Biochemist: A tryptophan in a short helix stands out at this site on our target, a DNA-binding response regulator of the OmpR family from Dyella. The sequence, possibly a single domain, is: MLVVEDRAELRDSLRFLIERHGHEVLLAASAEEGLAVLRARPDVSLLLTDIGLPGLDGWGLARQARVLRGQLPVIYMSGHAGAEWQAQGVPDSAFLAKPFAMDDLLGWMKALLGAAR

The starting antibody Fv is: VH: EVQLVQSGAEVKKPGASVKVSCKASGYTFTDYMMHWVRQAPGQGLEWIGGIVPDRGRTKYRQKFQGRVTMTADTSTSTVYMELSSLRSEDTAVYYCARSEYDPRGLRGRLYLGVWGQGTLVTVSS VL: DVQVTQSPSSLSASVGDRVTITCRSSQSLQGISGKGYLSWYLHKPGKAPQLLIYEGSSRFSGVPDRFSGSGSGTDFTLTISSLQPEDFATYYCMQSYELPPTFGQGTKVEIK

Here is the predicted structure of the unmutated complex.
Amino acid sequence: MLVVEDRAELRDSLRFLIERHGHEVLLAASAEEGLAVLRARPDVSLLLTDIGLPGLDGWGLARQARVLRGQLPVIYMSGHAGAEWQAQGVPDSAFLAKPFAMDDLLGWMKALLGAAR
Amino acid sequence: EVQLVQSGAEVKKPGASVKVSCKASGYTFTDYMMHWVRQAPGQGLEWIGGIVPDRGRTKYRQKFQGRVTMTADTSTSTVYMELSSLRSEDTAVYYCARSEYDPRGLRGRLYLGVWGQGTLVTVSS
Amino acid sequence: DVQVTQSPSSLSASVGDRVTITCRSSQSLQGISGKGYLSWYLHKPGKAPQLLIYEGSSRFSGVPDRFSGSGSGTDFTLTISSLQPEDFATYYCMQSYELPPTFGQGTKVEIK
């Protein structure tokens, strides 16, 4: 899966926790870097993205990712309320309001990776 | 208790504009998208558009693009819908409605659980 | 935009009858969880619409057990198991899979 988060401490913490649960994690610090990973790795099966990215934000990243990969599952991490997700989220995406429980993230990963078959 | 209270009935001439208000109470106003839906006489329900109150981001049904403007005033917890260049076919009851959503659900799981009482707008010569 | 079409446009029924209304979508409304992103509303003249069913089959708070939703993918059904006098109204489905949400054209349920 691909994790896009510009804060290095959170990015590293997510990698550690997700890898402990048996998933390969690719990292990016920006939307542009994340798109480059998606182009290079057709086996990426899920996008986990923060909204507040430098330059192109997480909403824009997910839209462009879905142009590249029309059924790519998306999870947003956001410090904002869900109203913006209702307006800007790609169809059939998940939303984690910060702060979120790790069990909620792991639950979404199971659901979305299982359904992507 | 979540409530949406709308402004009173309006009578307008063709070519005029109307601005309908919807005052929200009983919840955190900026947490939810607000929608506008209308029903013309003898017709079904028709979604007009919606607004994210905190940022003012709007989405309008294509047929209303250029004639509808939605705004929000967070200090009064009030959403406004202005419809311009009125025609007789714009005669309808206009409702505001708050989208419900489950933050632990997938996007596409919104539903309109709380509705204003409706505002009759009559457009006649 | 995703379009939804209801059938029938109107029906006549008696108190106690079982009533079914169908809603067909131009594309699948099936979510990853297996739930359909479709809701059902009841509307009477002079009153605000009332939410009955959300996520294809979940009853909203306060809605009587006689109302049920079923279906998946592109085909959804609202069933009223035993029609009551207060159930004579127009019923609408609405897809919420993506913005903009879109309503069906409505089904008017009239007394026979």

How should I read the comparisons?

Structural biologist: Every structure and every effect on binding is computed, reflecting how a prediction judges the interface, and none is measured. Each candidate is compared with the parent sequence, the best design so far. Numbering is sequential along each chain.

Biochemist: What happens with heavy-chain Asp31Leu and Tyr32Phe?

Structural biologist: The pair is predicted to be neutral, so the parent sequence stays. Both CDR-H1 positions only graze the target around Ala83, before and after, which may explain the tolerance.

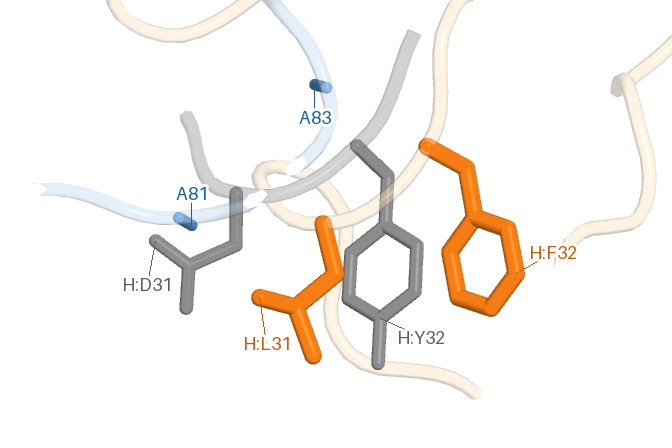
Heavy-chain Asp31Leu and Tyr32Phe near target Ala81 and Ala83, with old side chains gray, new ones orange and target residues blue. Each close-up shows one of several predicted models, with close polar atoms joined by dashes; a bond that most other predictions lack is treated as absent in the text.

Biochemist: And heavy-chain Met33Ala?

Structural biologist: It ranks worse. This CDR-H1 methionine rests against target Gln86 and Ala87. The mutant cannot be placed reliably, but alanine is probably too short to cover that surface.

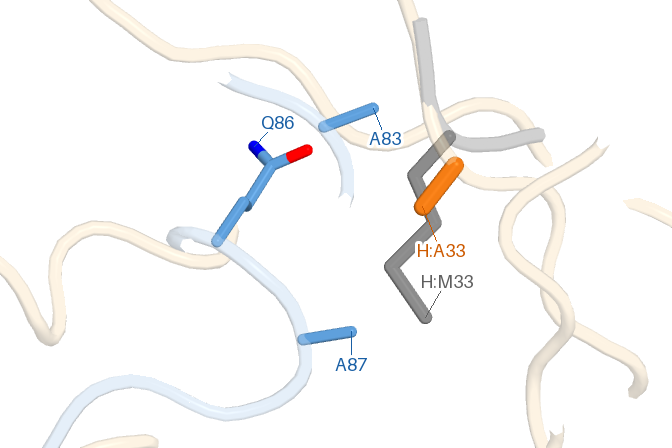
Heavy-chain Met33Ala with target Ala83, Gln86 and Ala87.

Biochemist: What about heavy-chain Tyr32Phe with Tyr101Asp?

Structural biologist: Predicted binding is weaker. Heavy-chain Tyr32 is peripheral, whereas Tyr101 in CDR-H3 lies across target Gly82, Trp85 and Gln86. Trading that ring for a short, charged group is the likelier cost, though there is no dependable structure to check.

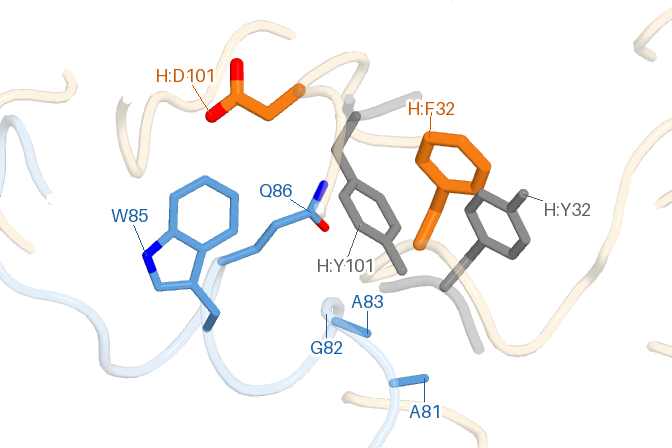
Heavy-chain Tyr101Asp and Tyr32Phe with target Gly82, Ala83, Trp85 and Gln86.

Biochemist: How do heavy-chain Arg55Asp and Tyr101Asn fare?

Structural biologist: They rank worse. The mutations remove both the tyrosine ring and a CDR-H2 arginine that hydrogen-bonds to target His80. The new arrangement is uncertain, and either loss could matter.

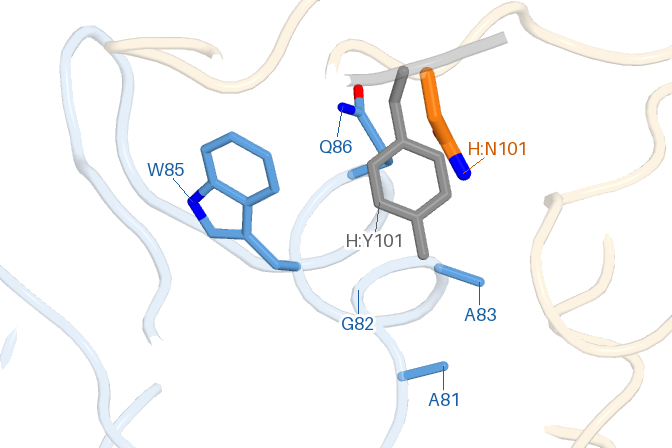
Heavy-chain Tyr101Asn with target Gly82, Trp85 and Gln86.

Biochemist: And heavy-chain Arg55Leu with Asp102Tyr?

Structural biologist: That is predicted to be deleterious. Leucine cannot supply arginine's hydrogen bond to target His80, and tyrosine adds bulk where aspartate only brushes target Trp85. With no trustworthy model of the complex, both explanations remain tentative.

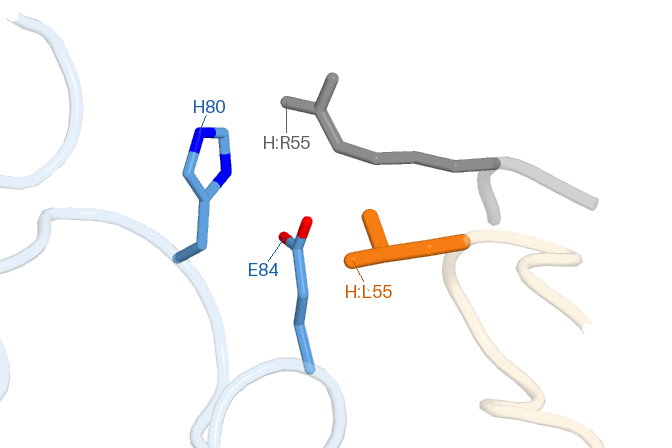
Heavy-chain Arg55Leu with target His80 and Glu84.

Biochemist: What does heavy-chain Ser99Leu do?

Structural biologist: It ranks better and becomes the parent sequence. Serine at this CDR-H3 position hydrogen-bonds to target Gln86, while leucine nestles against the same residue. Glutamine has a nonpolar stem beneath its amide, so a snug fit may be worth more here than a small hydroxyl's bond.

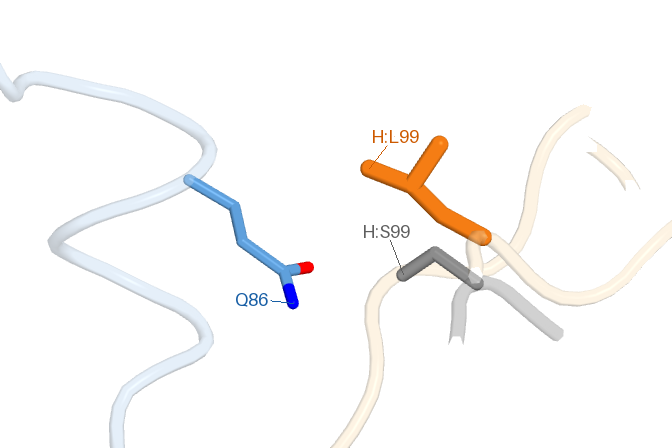
Heavy-chain Ser99Leu with target Gln86.

Biochemist: On that background, what about heavy-chain Met33Lys?

Structural biologist: Predicted binding is far weaker. Lysine is long and flexible like methionine, but would bring a charge against target Gln86 and Ala87. No reliable placement emerges, yet together with the alanine result this suggests a need for both reach and nonpolar character.

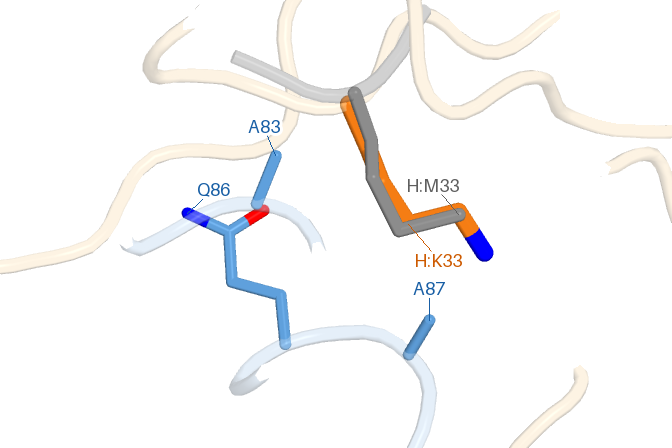
Heavy-chain Met33Lys with target Ala83, Gln86 and Ala87.

Biochemist: And heavy-chain Tyr101Val with Asp102Phe?

Structural biologist: This candidate ranks far worse. Valine offers less surface than tyrosine to target Gly82, Trp85 and Gln86, and phenylalanine replaces a charge at the fringe of the interface. The structure is too uncertain to assign blame.

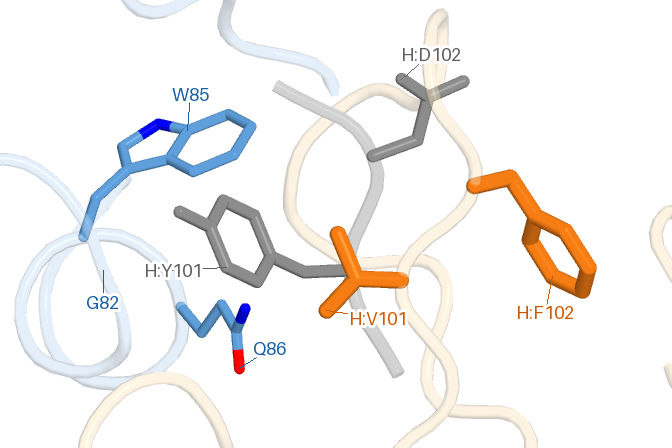
Heavy-chain Tyr101Val and Asp102Phe with target Gly82, Trp85 and Gln86.

Biochemist: What about heavy-chain Tyr101Met with light-chain Ser33Leu?

Structural biologist: The pair is predicted to be beneficial, and both are carried forward. Methionine covers the same target residues as tyrosine, and heavy-chain Glu100 gains a backbone hydrogen bond to target Gln86. In CDR-L1, where serine has no steady contact, leucine just reaches target Trp108, Ala111 and Ala115, although light-chain Ile32 loses that last residue. Neither mutation can take sole credit.

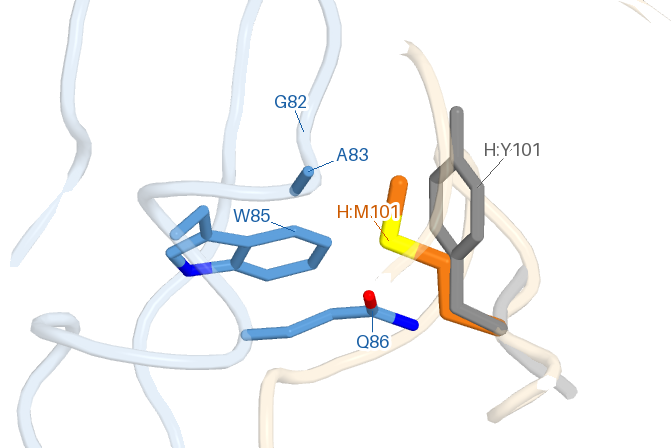
Heavy-chain Tyr101Met with target Gly82, Trp85 and Gln86.

Biochemist: How about heavy-chain Arg57Tyr and Leu106Ile?

Structural biologist: They rank worse. The CDR-H2 arginine forms a salt bridge with target Glu84, whereas tyrosine lies against target Ala87 and Gln88. Isoleucine keeps target Asp92 and Trp108 but trades Ala94 for Ser93. Leaving Glu84 may be the cost, although heavy-chain Arg55 takes over the salt bridge.

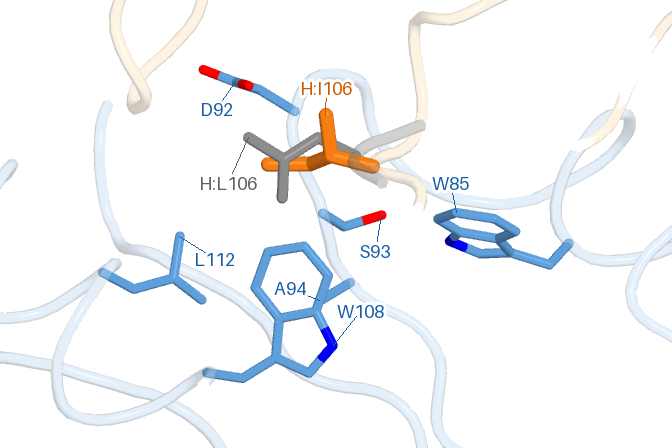
Heavy-chain Leu106Ile with target Asp92, Ser93, Ala94 and Trp108.

Biochemist: And heavy-chain Arg57Thr with Met101Val?

Structural biologist: Predicted binding is about the same, and the parent sequence stays. Threonine hydrogen-bonds to target Glu84, perhaps standing in for the salt bridge. Valine touches only target Gln86, and backbone hydrogen bonds to target Ala83 and Gln86 disappear. The contacts do not explain why those losses are tolerated.

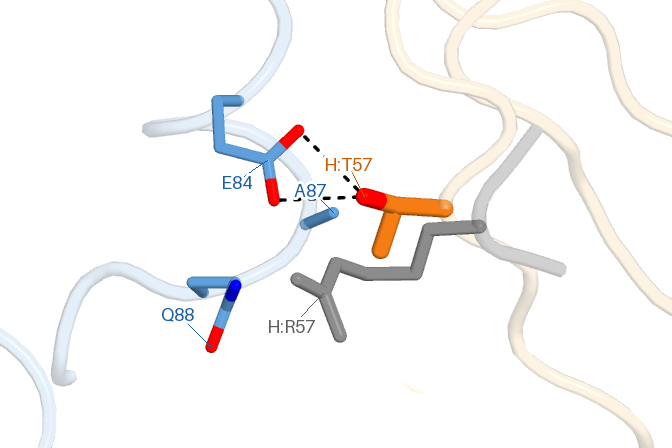
Heavy-chain Arg57Thr with target Glu84, Ala87 and Gln88.

Biochemist: What comes of heavy-chain Arg104Ser with light-chain Leu33Phe?

Structural biologist: The combination is predicted to be deleterious. Heavy-chain position 104 skims target Trp108 either way. Phenylalanine makes fuller contact than leucine, against target Ala111, Leu112 and Ala115, but CDR-H3 loses contacts with target Ser93 and Ala94. A gain in one loop may unsettle another.

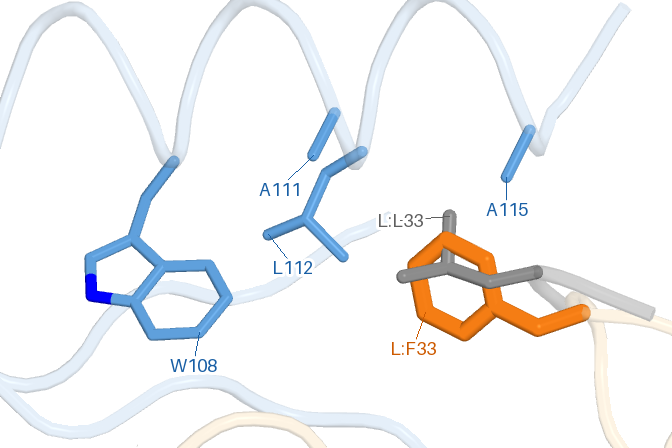
Light-chain Leu33Phe with target Trp108, Ala111, Leu112 and Ala115.

Biochemist: And heavy-chain Met101Tyr with Leu106Asn?

Structural biologist: Predicted binding is stronger, making this the parent sequence. The restored tyrosine keeps methionine's contacts and hydrogen-bonds to the backbone of target Gly82. Asparagine keeps target Trp108 but releases Asp92 and Ala94, and heavy-chain Arg107 loses its bonds to the backbone of target Trp85 and Gln86. Meanwhile, light-chain Ile32 gains target Ala115 and Ala116, and light-chain Leu33 settles against target Trp108. The antibody seems to reseat itself, and the credit belongs to the pair.

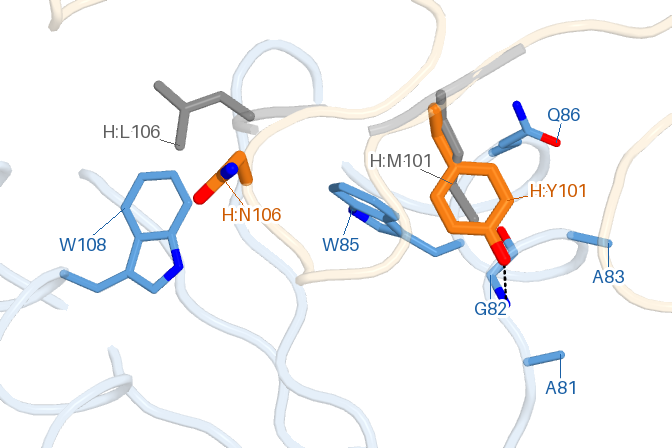
Heavy-chain Leu106Asn and Met101Tyr with target Gly82, Trp85, Gln86 and Trp108, the old binder laid onto the new pose.

Biochemist: What about heavy-chain Leu99Asp with Asn106Leu?

Structural biologist: That ranks far worse. Leucine spreads beyond target Trp108 to Asp92, Ser93, Ala94 and Leu112, so broader contact is no guarantee. Aspartate still meets target Gln86, but heavy-chain Met33 loses its backbone hydrogen bond there. Burying a charge is a plausible penalty, though it is not isolated here.

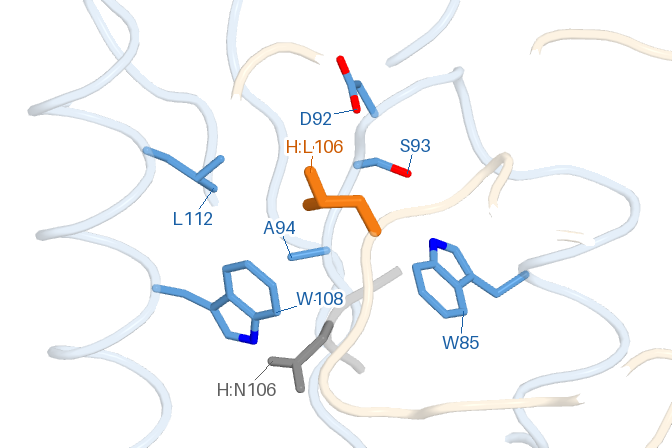
Heavy-chain Asn106Leu with target Asp92, Ser93, Ala94, Trp108 and Leu112, the old binder laid onto the new pose.

Biochemist: How do heavy-chain Tyr32Leu and Arg107Asn compare?

Structural biologist: They are predicted to be neutral and are not kept. Heavy-chain position 32 remains peripheral. Arginine makes only glancing contact in this parent sequence, while asparagine touches target Trp85 and hydrogen-bonds to Asp92 and Ser93. Heavy-chain Tyr101 loses its bond to target Gly82, possibly offsetting the gain.

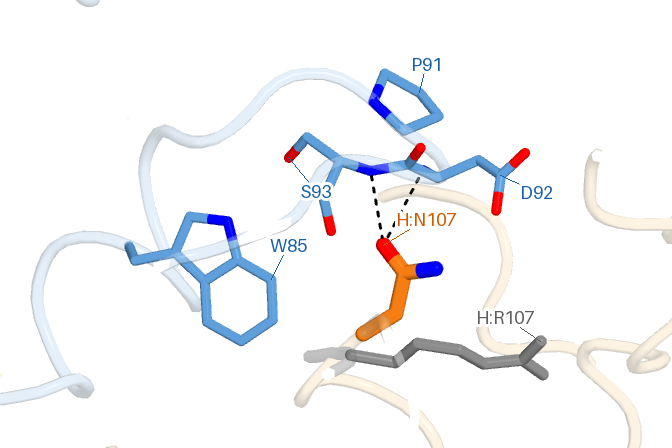
Heavy-chain Arg107Asn with target Trp85, Asp92 and Ser93.

Biochemist: And heavy-chain Leu99Thr with Tyr101Gln?

Structural biologist: Predicted binding is much weaker. Threonine scarcely reaches target Gln86. The new glutamine hydrogen-bonds to that residue but gives up tyrosine's contacts with target Gly82 and Trp85. An added polar bond apparently cannot repay the lost coverage of this helix.

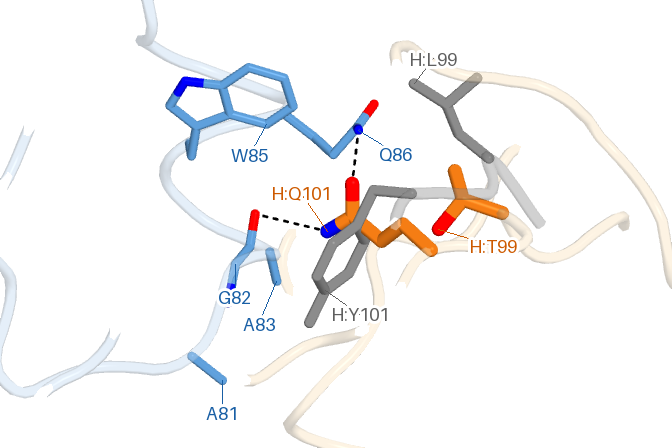
Heavy-chain Tyr101Gln and Leu99Thr with target Gly82, Trp85 and Gln86.

Biochemist: What about light-chain Tyr37Phe and Tyr97Ala?

Structural biologist: This candidate ranks far worse. Phenylalanine still touches target Asp92 but lacks the hydroxyl that bonds to it. In CDR-L3, alanine hardly reaches target Pro91, where the tyrosine ring rests in the parent sequence. CDR-L1 also loses target Trp108, Leu112 and Ala116. Either mutation, or both, could be responsible.

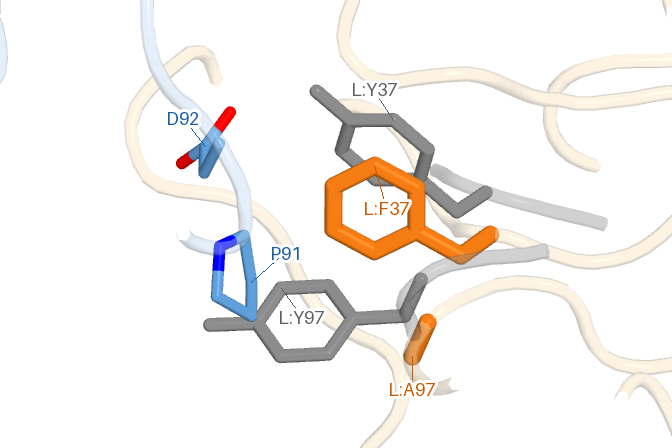
Light-chain Tyr37Phe and Tyr97Ala with target Pro91 and Asp92.

Biochemist: Which design is best overall?

Structural biologist: The one carrying heavy-chain Ser99Leu and Leu106Asn plus light-chain Ser33Leu, with heavy-chain Tyr101 restored. It ranks far better than the start, and its predicted interface is moderately confident. Its sequence is: VH: EVQLVQSGAEVKKPGASVKVSCKASGYTFTDYMMHWVRQAPGQGLEWIGGIVPDRGRTKYRQKFQGRVTMTADTSTSTVYMELSSLRSEDTAVYYCARLEYDPRGNRGRLYLGVWGQGTLVTVSS VL: DVQVTQSPSSLSASVGDRVTITCRSSQSLQGILGKGYLSWYLHKPGKAPQLLIYEGSSRFSGVPDRFSGSGSGTDFTLTISSLQPEDFATYYCMQSYELPPTFGQGTKVEIK

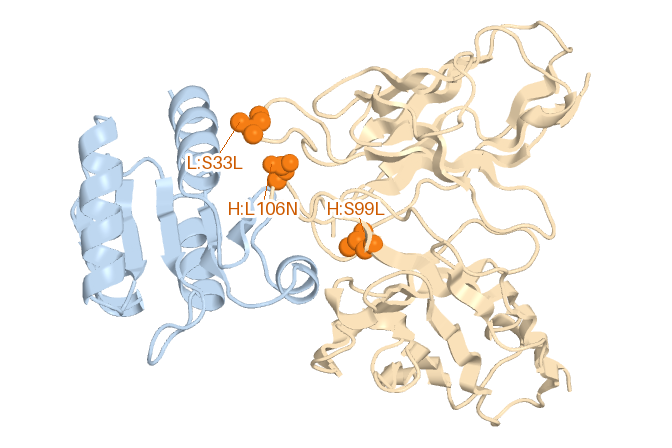
The whole final complex, with the target pale blue, the binder pale orange and side chains that differ from the start as orange spheres.

Biochemist: So what does this target want from a binder?

Structural biologist: The predictions favor sizeable nonpolar side chains around target Gln86. Heavy-chain Met33 and Leu99 have the clearest support, from single mutations. Heavy-chain Tyr101 covers the neighboring Gly82 and Trp85 of the target, though methionine and, in one pairing, valine are accommodated.

Paired mutations more tentatively favor a polar partner for target Glu84 at heavy-chain 57, light-chain Tyr37 and Tyr97 at target Asp92 and Pro91, and light-chain Leu33 with heavy-chain Asn106 beside target Trp108. The predictions argue against alanine or lysine at heavy-chain 33, small polar or acidic residues at heavy-chain 99, and acids or amides at heavy-chain 101. Candidates that replace heavy-chain Arg55 or put an aromatic ring at heavy-chain 102 also rank worse, though always alongside another mutation.